Biochemist: What is the target, and where does the binder sit on it?

Structural biologist: It is a GIY-YIG domain-containing protein from Micrococcales, possibly just one domain of it. A nanobody is modelled against a patch of strand, helix and loop that mixes hydrophobic and charged side chains. All structures and binding effects here come from prediction, not from experiment.

Biochemist: The target sequence is MPFVYILRCADGSFYTGSTARDIEQRVWEHNHDDRGAAYTRRRRPVTLAWGAFDESIERVFAWEKQIQGWSRAKKMALIDGRMSELPGLSRSTGATSRREPHAP

The starting nanobody is QVQLVQSGGGLVQAGGSLRLSCAASVRTSLNTIMGWYRQAPGKQRELVADINGFGLTDYADSGKGRFTISRDNAKNTVYLQMNRLKPEDTAVYYCHARPSSNRGGKAWGQGTQVTVSS

Numbering runs sequentially along each chain, with no antibody scheme. How do they meet?

Structural biologist: The binder's CDR2 lies against a hydrophobic stretch that includes target W50, W63 and L78, and forms salt bridges with target R59. CDR3 runs beside target F53, D54 and E55, while CDR1 adds peripheral contacts.

Biochemist: Take L56→P, in the binder's CDR2.

Structural biologist: This mutant is predicted to bind far more weakly. Leucine nestles among target W63, Q66, I67 and W70. Proline is shorter and constrains the backbone, either of which could matter, but the mutant cannot be placed reliably. We keep the starting design.

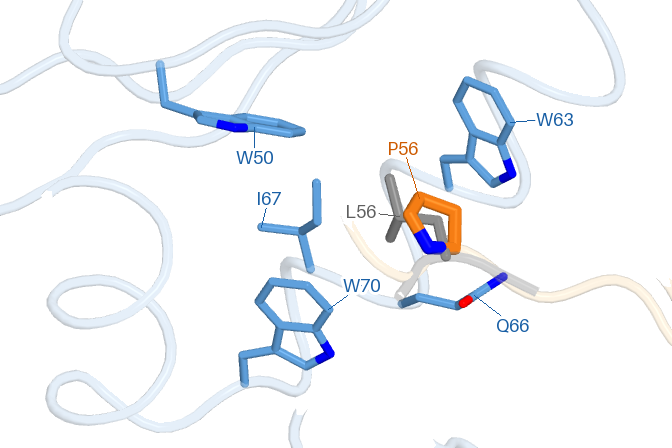
L56→P overlaid on the earlier pose, with the old side chain gray, the new one orange, and target W50, W63, Q66, I67 and W70 blue. Each close-up shows one of several predicted models, with close polar atoms joined by dashes; some don't hold up in repeat predictions, and the text doesn't count them.

Biochemist: What about T57→N in CDR2 with S101→A in CDR3?

Structural biologist: The pair is predicted to be harmless but no gain, so it is dropped. Asparagine keeps the backbone hydrogen bond to target Q66, loses the side-chain one and meets target S90. Alanine sits closer to target M1 and F53, while binder N52 leaves target W63. These shifts may cancel.

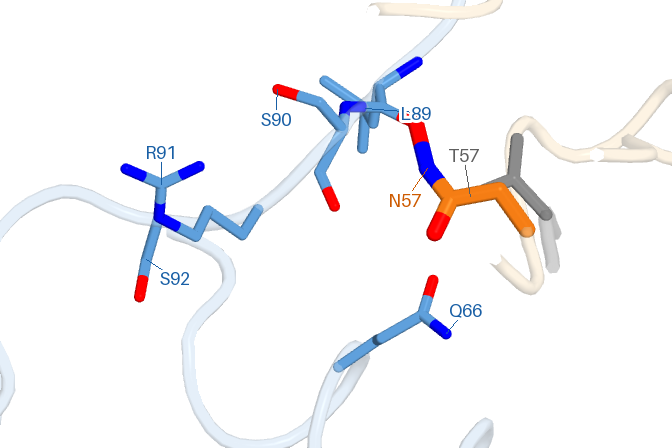
T57→N near target Q66 and S90.

Biochemist: And F54→I, in CDR2?

Structural biologist: That is expected to hurt badly. The phenylalanine ring spans target W50, A52, L78 and M83. Isoleucine misses A52, and binder S100 loses its backbone hydrogen bond to target E55. Being hydrophobic seems insufficient without the ring's reach. Phenylalanine stays.

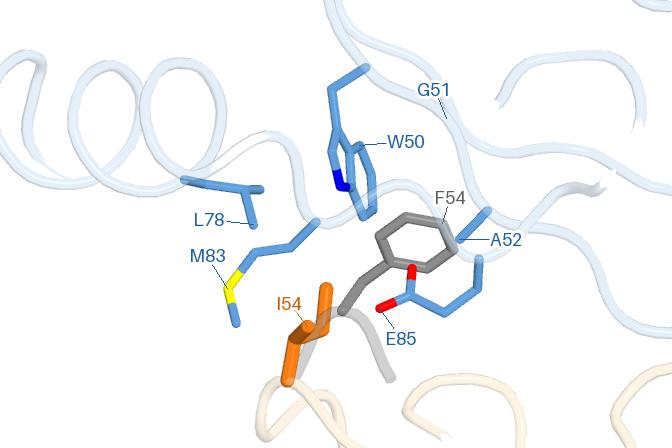
F54→I among target W50, A52, L78 and M83.

Biochemist: How does N102→V in CDR3 fare?

Structural biologist: Predicted binding is essentially unchanged. Asparagine hydrogen-bonds to target E55, whereas valine makes no lasting contact, so that bond looks dispensable. The change is not kept.

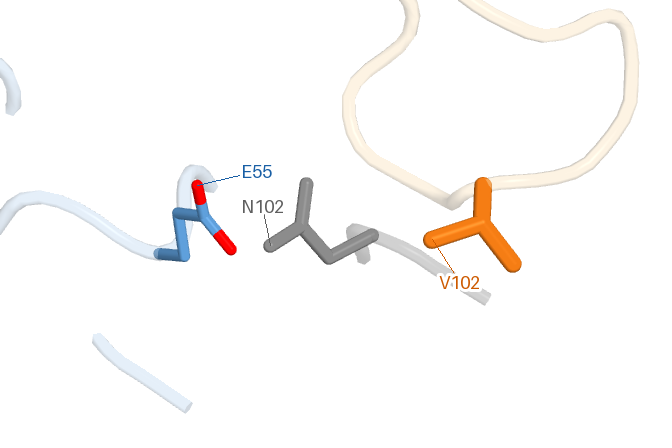
N102→V beside target E55.

Biochemist: Suppose we combine L30→F in CDR1 with D50→E and I51→E in CDR2.

Structural biologist: The combination is predicted to be very harmful and is discarded. Originally, L30 touches target M83, D50 pairs with target R59, and I51 has no regular partner. The mutant has no trustworthy pose. A charge at 51 might disturb the nanobody's own core, but no single change can be blamed.

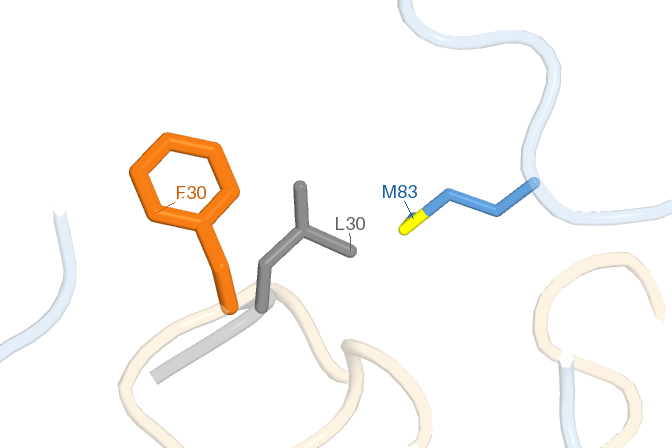
L30→F overlaid on the earlier pose, beside target M83.

Biochemist: What of F54→Y with R98→H and K106→R, the latter two in CDR3?

Structural biologist: Predicted binding stays about level, so the starting design stands. Tyrosine keeps the ring's contacts. Histidine gives up the salt bridge to target D54 but also removes a positive charge near target R59. Binder S100 loses its hydrogen bonds, and R106 finds no partner. Gains could be masking losses.

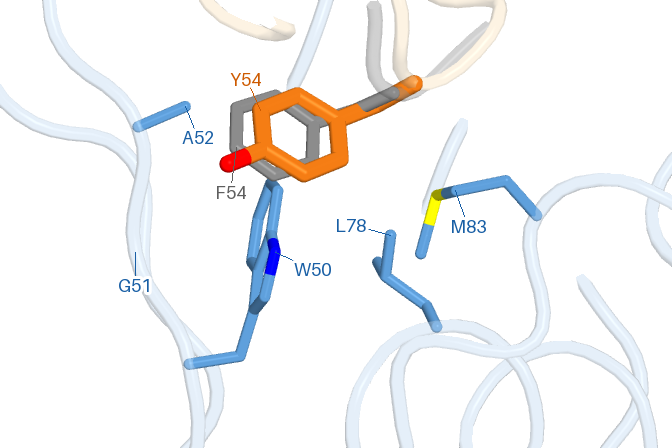
F54→Y among target W50, A52, L78 and M83.

Biochemist: How about L56→V and Y59→E, both in CDR2?

Structural biologist: Much weaker binding is predicted, and both are rejected. Binder Y59 has no consistent contact to lose, while valine shortens the side chain facing target W63 and W70. That fits the proline result, though the pose is uncertain and the glutamate may contribute.

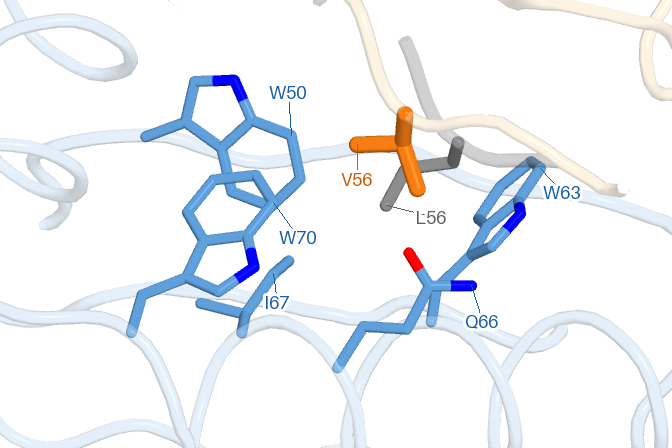
L56→V with target W50, W63, Q66, I67 and W70.

Biochemist: And T28→L in CDR1 with F54→Y?

Structural biologist: This mutant is predicted to bind more tightly and becomes the best design so far. Neither residue at 28 engages the target, and tyrosine covers target W50, A52, L78 and M83 as phenylalanine does. The contacts don't explain the gain, and neither change appears alone.

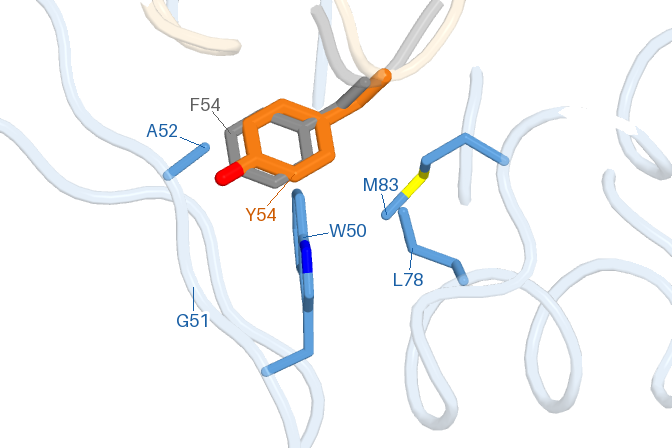
F54→Y with target W50, A52, L78 and M83 around it.

Biochemist: On that background, what do L30→I, N102→G and K106→R do?

Structural biologist: They are expected to help, and all are carried forward. Unlike the lysine, R106 forms a salt bridge with target E55. Position 30 loses what is by now a faint touch on target M83, and 102 only grazes E55 before and after. The new charge pair is a plausible cause, though it is absent from the earlier mutant carrying R106, and the changes come together.

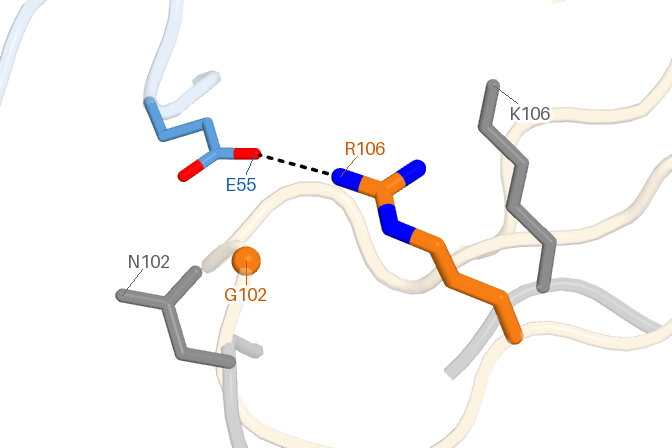
N102→G and K106→R near target E55.

Biochemist: What happens with Y54→T?

Structural biologist: It is predicted to be very harmful, so tyrosine remains. Threonine still meets target W50 and L78 but not A52 or M83. A small polar side chain probably leaves this hydrophobic hollow underfilled.

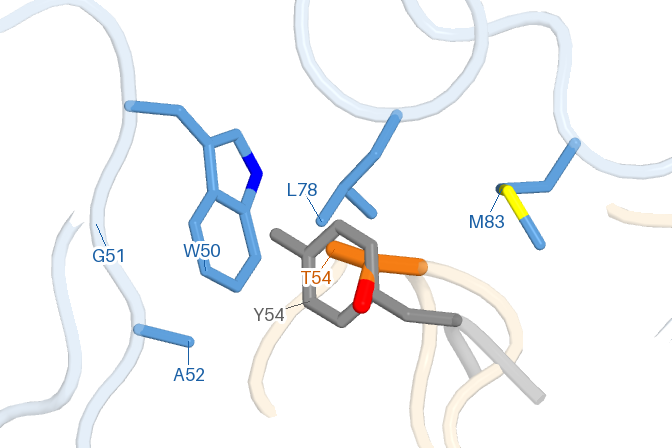
Y54→T among target W50, A52, L78 and M83.

Biochemist: And N52→T with Y54→I, both in CDR2?

Structural biologist: The model predicts far weaker binding, and neither is kept. Threonine preserves the contact with target W63, but isoleucine loses target A52 and L78. The pose shifts, taking binder N31 and S100 off target F53. Since isoleucine alone is already costly at 54, it is the likelier cause.

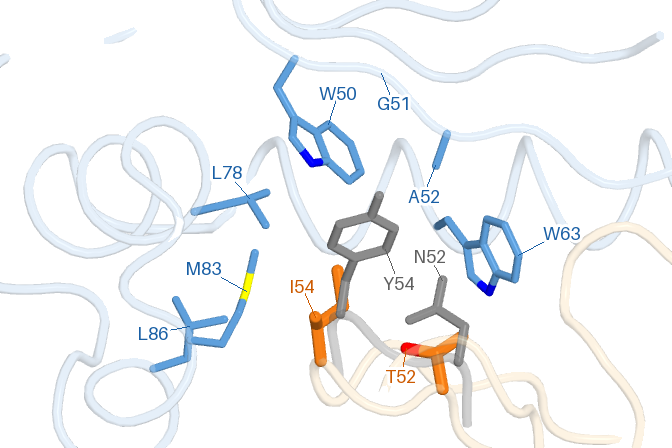
Y54→I and N52→T with target W50, A52, W63, L78 and M83.

Biochemist: In CDR3, what about S100→D with G102→Q?

Structural biologist: Together they are expected to hurt severely and are dropped. Serine rests against target F53 and hydrogen-bonds to the backbones of F53 and E55. Aspartate loses all of this, perhaps repelled by the target's acidic D54 and E55. Glutamine merely brushes target M1.

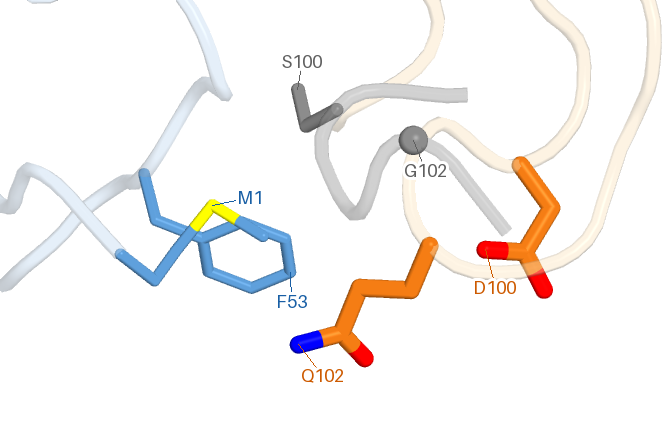
S100→D and G102→Q near target M1 and F53, with the old binder overlaid on the new pose.

Biochemist: And S100→H with G102→K?

Structural biologist: This mutant is predicted to bind more weakly, so it is set aside. Histidine keeps the backbone bond to target E55 and touches M1 and F53, but lacks serine's hydrogen bond to F53. Lysine gains contact with E55, including a backbone hydrogen bond, which apparently doesn't compensate.

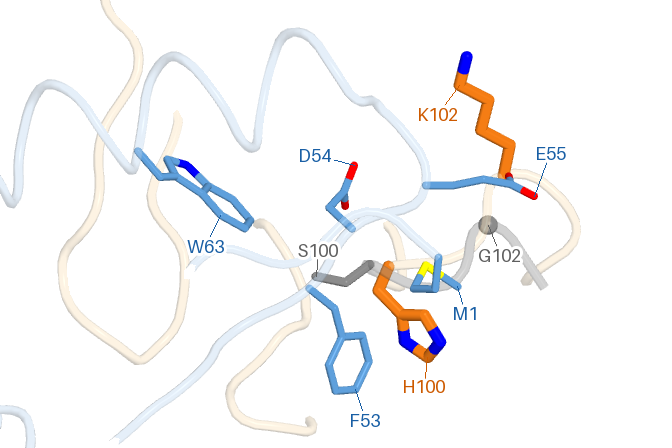
S100→H and G102→K with target M1, F53 and E55.

Biochemist: What comes of R98→D with G102→H?

Structural biologist: A large loss of binding is predicted, and both are discarded. Arginine's salt bridge to target D54 disappears, neither new residue holds the target, and binder S100 loses its bond to target F53. Histidine at 98 is tolerated in an earlier combination, so an acid facing an acidic loop may matter more than the missing bridge.

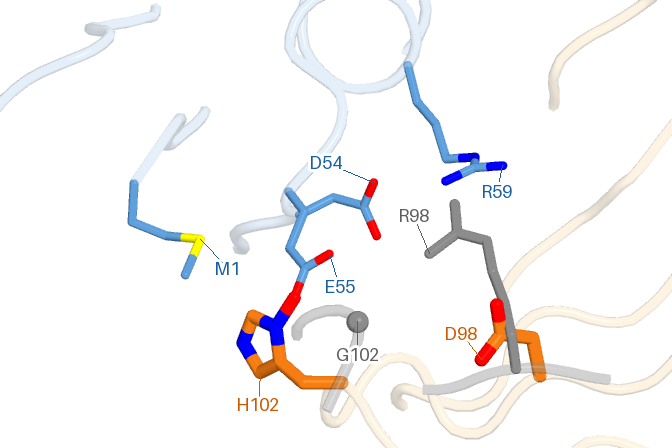
R98→D and G102→H near target D54, E55 and R59.

Biochemist: What does S100→G do alone?

Structural biologist: It is expected to hurt, so serine stays. Glycine retains the backbone bond to target E55 but neither touches target F53 nor hydrogen-bonds to it. Every replacement at 100 loses that bond, which suggests the hydroxyl matters.

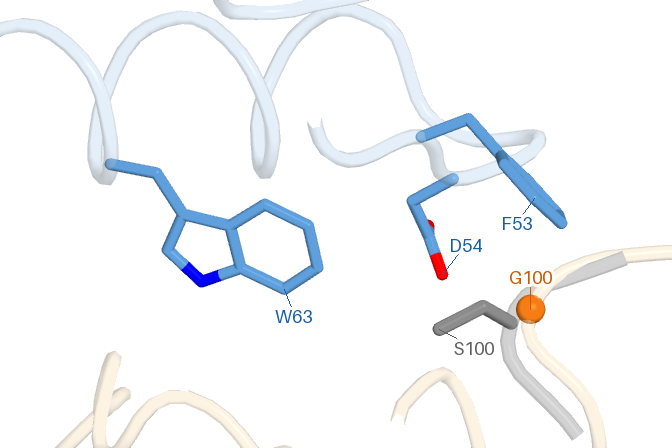
S100→G beside target F53 and D54.

Biochemist: And L56→G?

Structural biologist: Binding is predicted to be far weaker, and leucine is retained. Glycine offers no side chain to target W63, Q66, I67 and W70. With no dependable pose, the loss of that packing is only an inference.

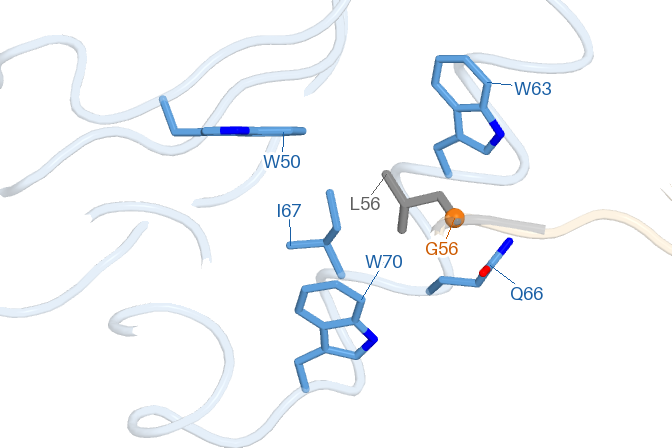
L56→G overlaid on the earlier pose, with target W50, W63, Q66, I67 and W70.

Biochemist: Consider N31→Y, D58→Q and S101→T, one in each CDR.

Structural biologist: This set is predicted to be harmful and is not adopted. Tyrosine barely reaches target F53, which asparagine lies against. Glutamine trades the salt bridge with target R59 for a hydrogen bond, and threonine gains contact with target M1 and F53. Their shares can't be separated.

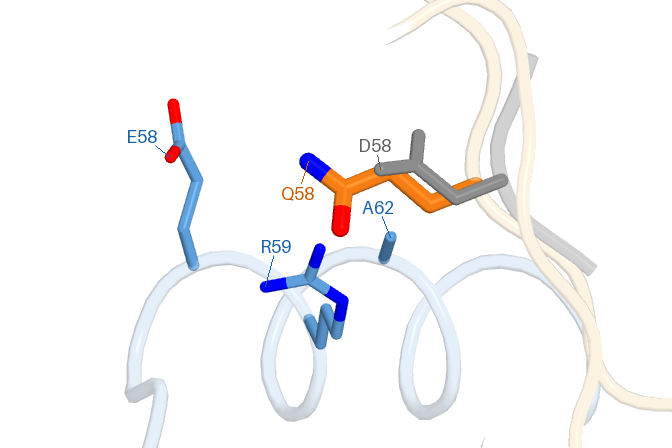
D58→Q near target E58, R59 and A62.

Biochemist: How about D58→F by itself?

Structural biologist: It is predicted to bind more tightly, making it the best design so far. The salt bridge with target R59 goes, but the ring lies along the target helix against E58, R59 and A62. Covering that surface probably outweighs an exposed charge pair, especially as binder D50 still pairs with R59.

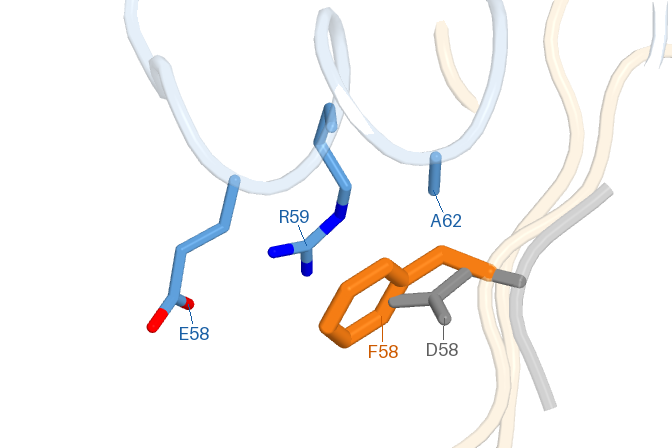
D58→F against target E58, R59 and A62.

Biochemist: And Y54→V with L56→I?

Structural biologist: They are expected to hurt greatly and are rejected. Of the ring's partners, valine keeps only target L78. Isoleucine holds most of leucine's contacts but misses target W50, which leucine reaches in this design. Losing the ring could suffice, so isoleucine's own effect is unclear.

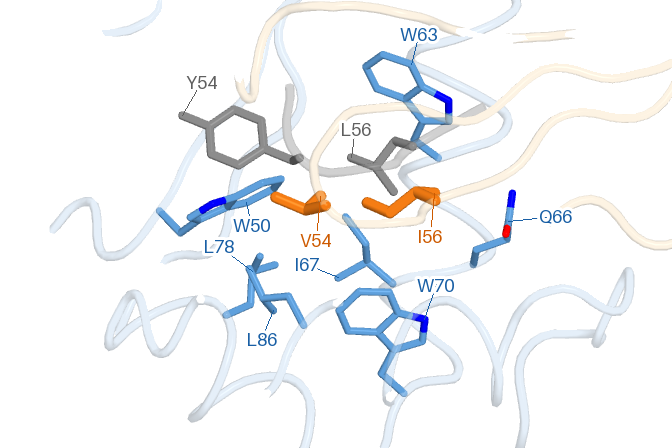
L56→I and Y54→V with target W50, W63, I67, W70 and L78.

Biochemist: Which design comes out best overall?

Structural biologist: The one carrying T28→L, L30→I, F54→Y, D58→F, N102→G and K106→R. It is predicted to bind far more tightly than the starting nanobody, with a confidently modelled interface.

Its sequence is QVQLVQSGGGLVQAGGSLRLSCAASVRLSINTIMGWYRQAPGKQRELVADINGYGLTFYADSGKGRFTISRDNAKNTVYLQMNRLKPEDTAVYYCHARPSSGRGGRAWGQGTQVTVSS

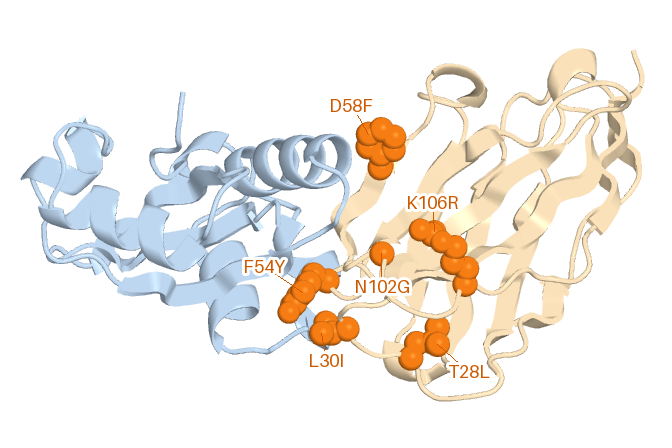
The final complex, with the target pale blue, the binder pale orange and side chains that differ from the start as orange spheres.

Biochemist: So what does this target want from a binder?

Structural biologist: The predictions favor a hydrophobic CDR2: an aromatic ring at binder 54 spanning target W50, A52, L78 and M83, leucine at 56 against target W63, I67 and W70, and phenylalanine at 58 on the helix, with D50 still pairing with target R59. In CDR3 they favor serine at 100 to hydrogen-bond to the target backbone, and the best design meets target D54 and E55 with arginines at 98 and 106. Binder positions 57, 101 and 102 look more forgiving. The predictions argue against trading the ring at 54 for a smaller branched side chain, shortening 56 or replacing S100 and, less certainly, against putting acids at 98 or 100 beside the target's acidic loop.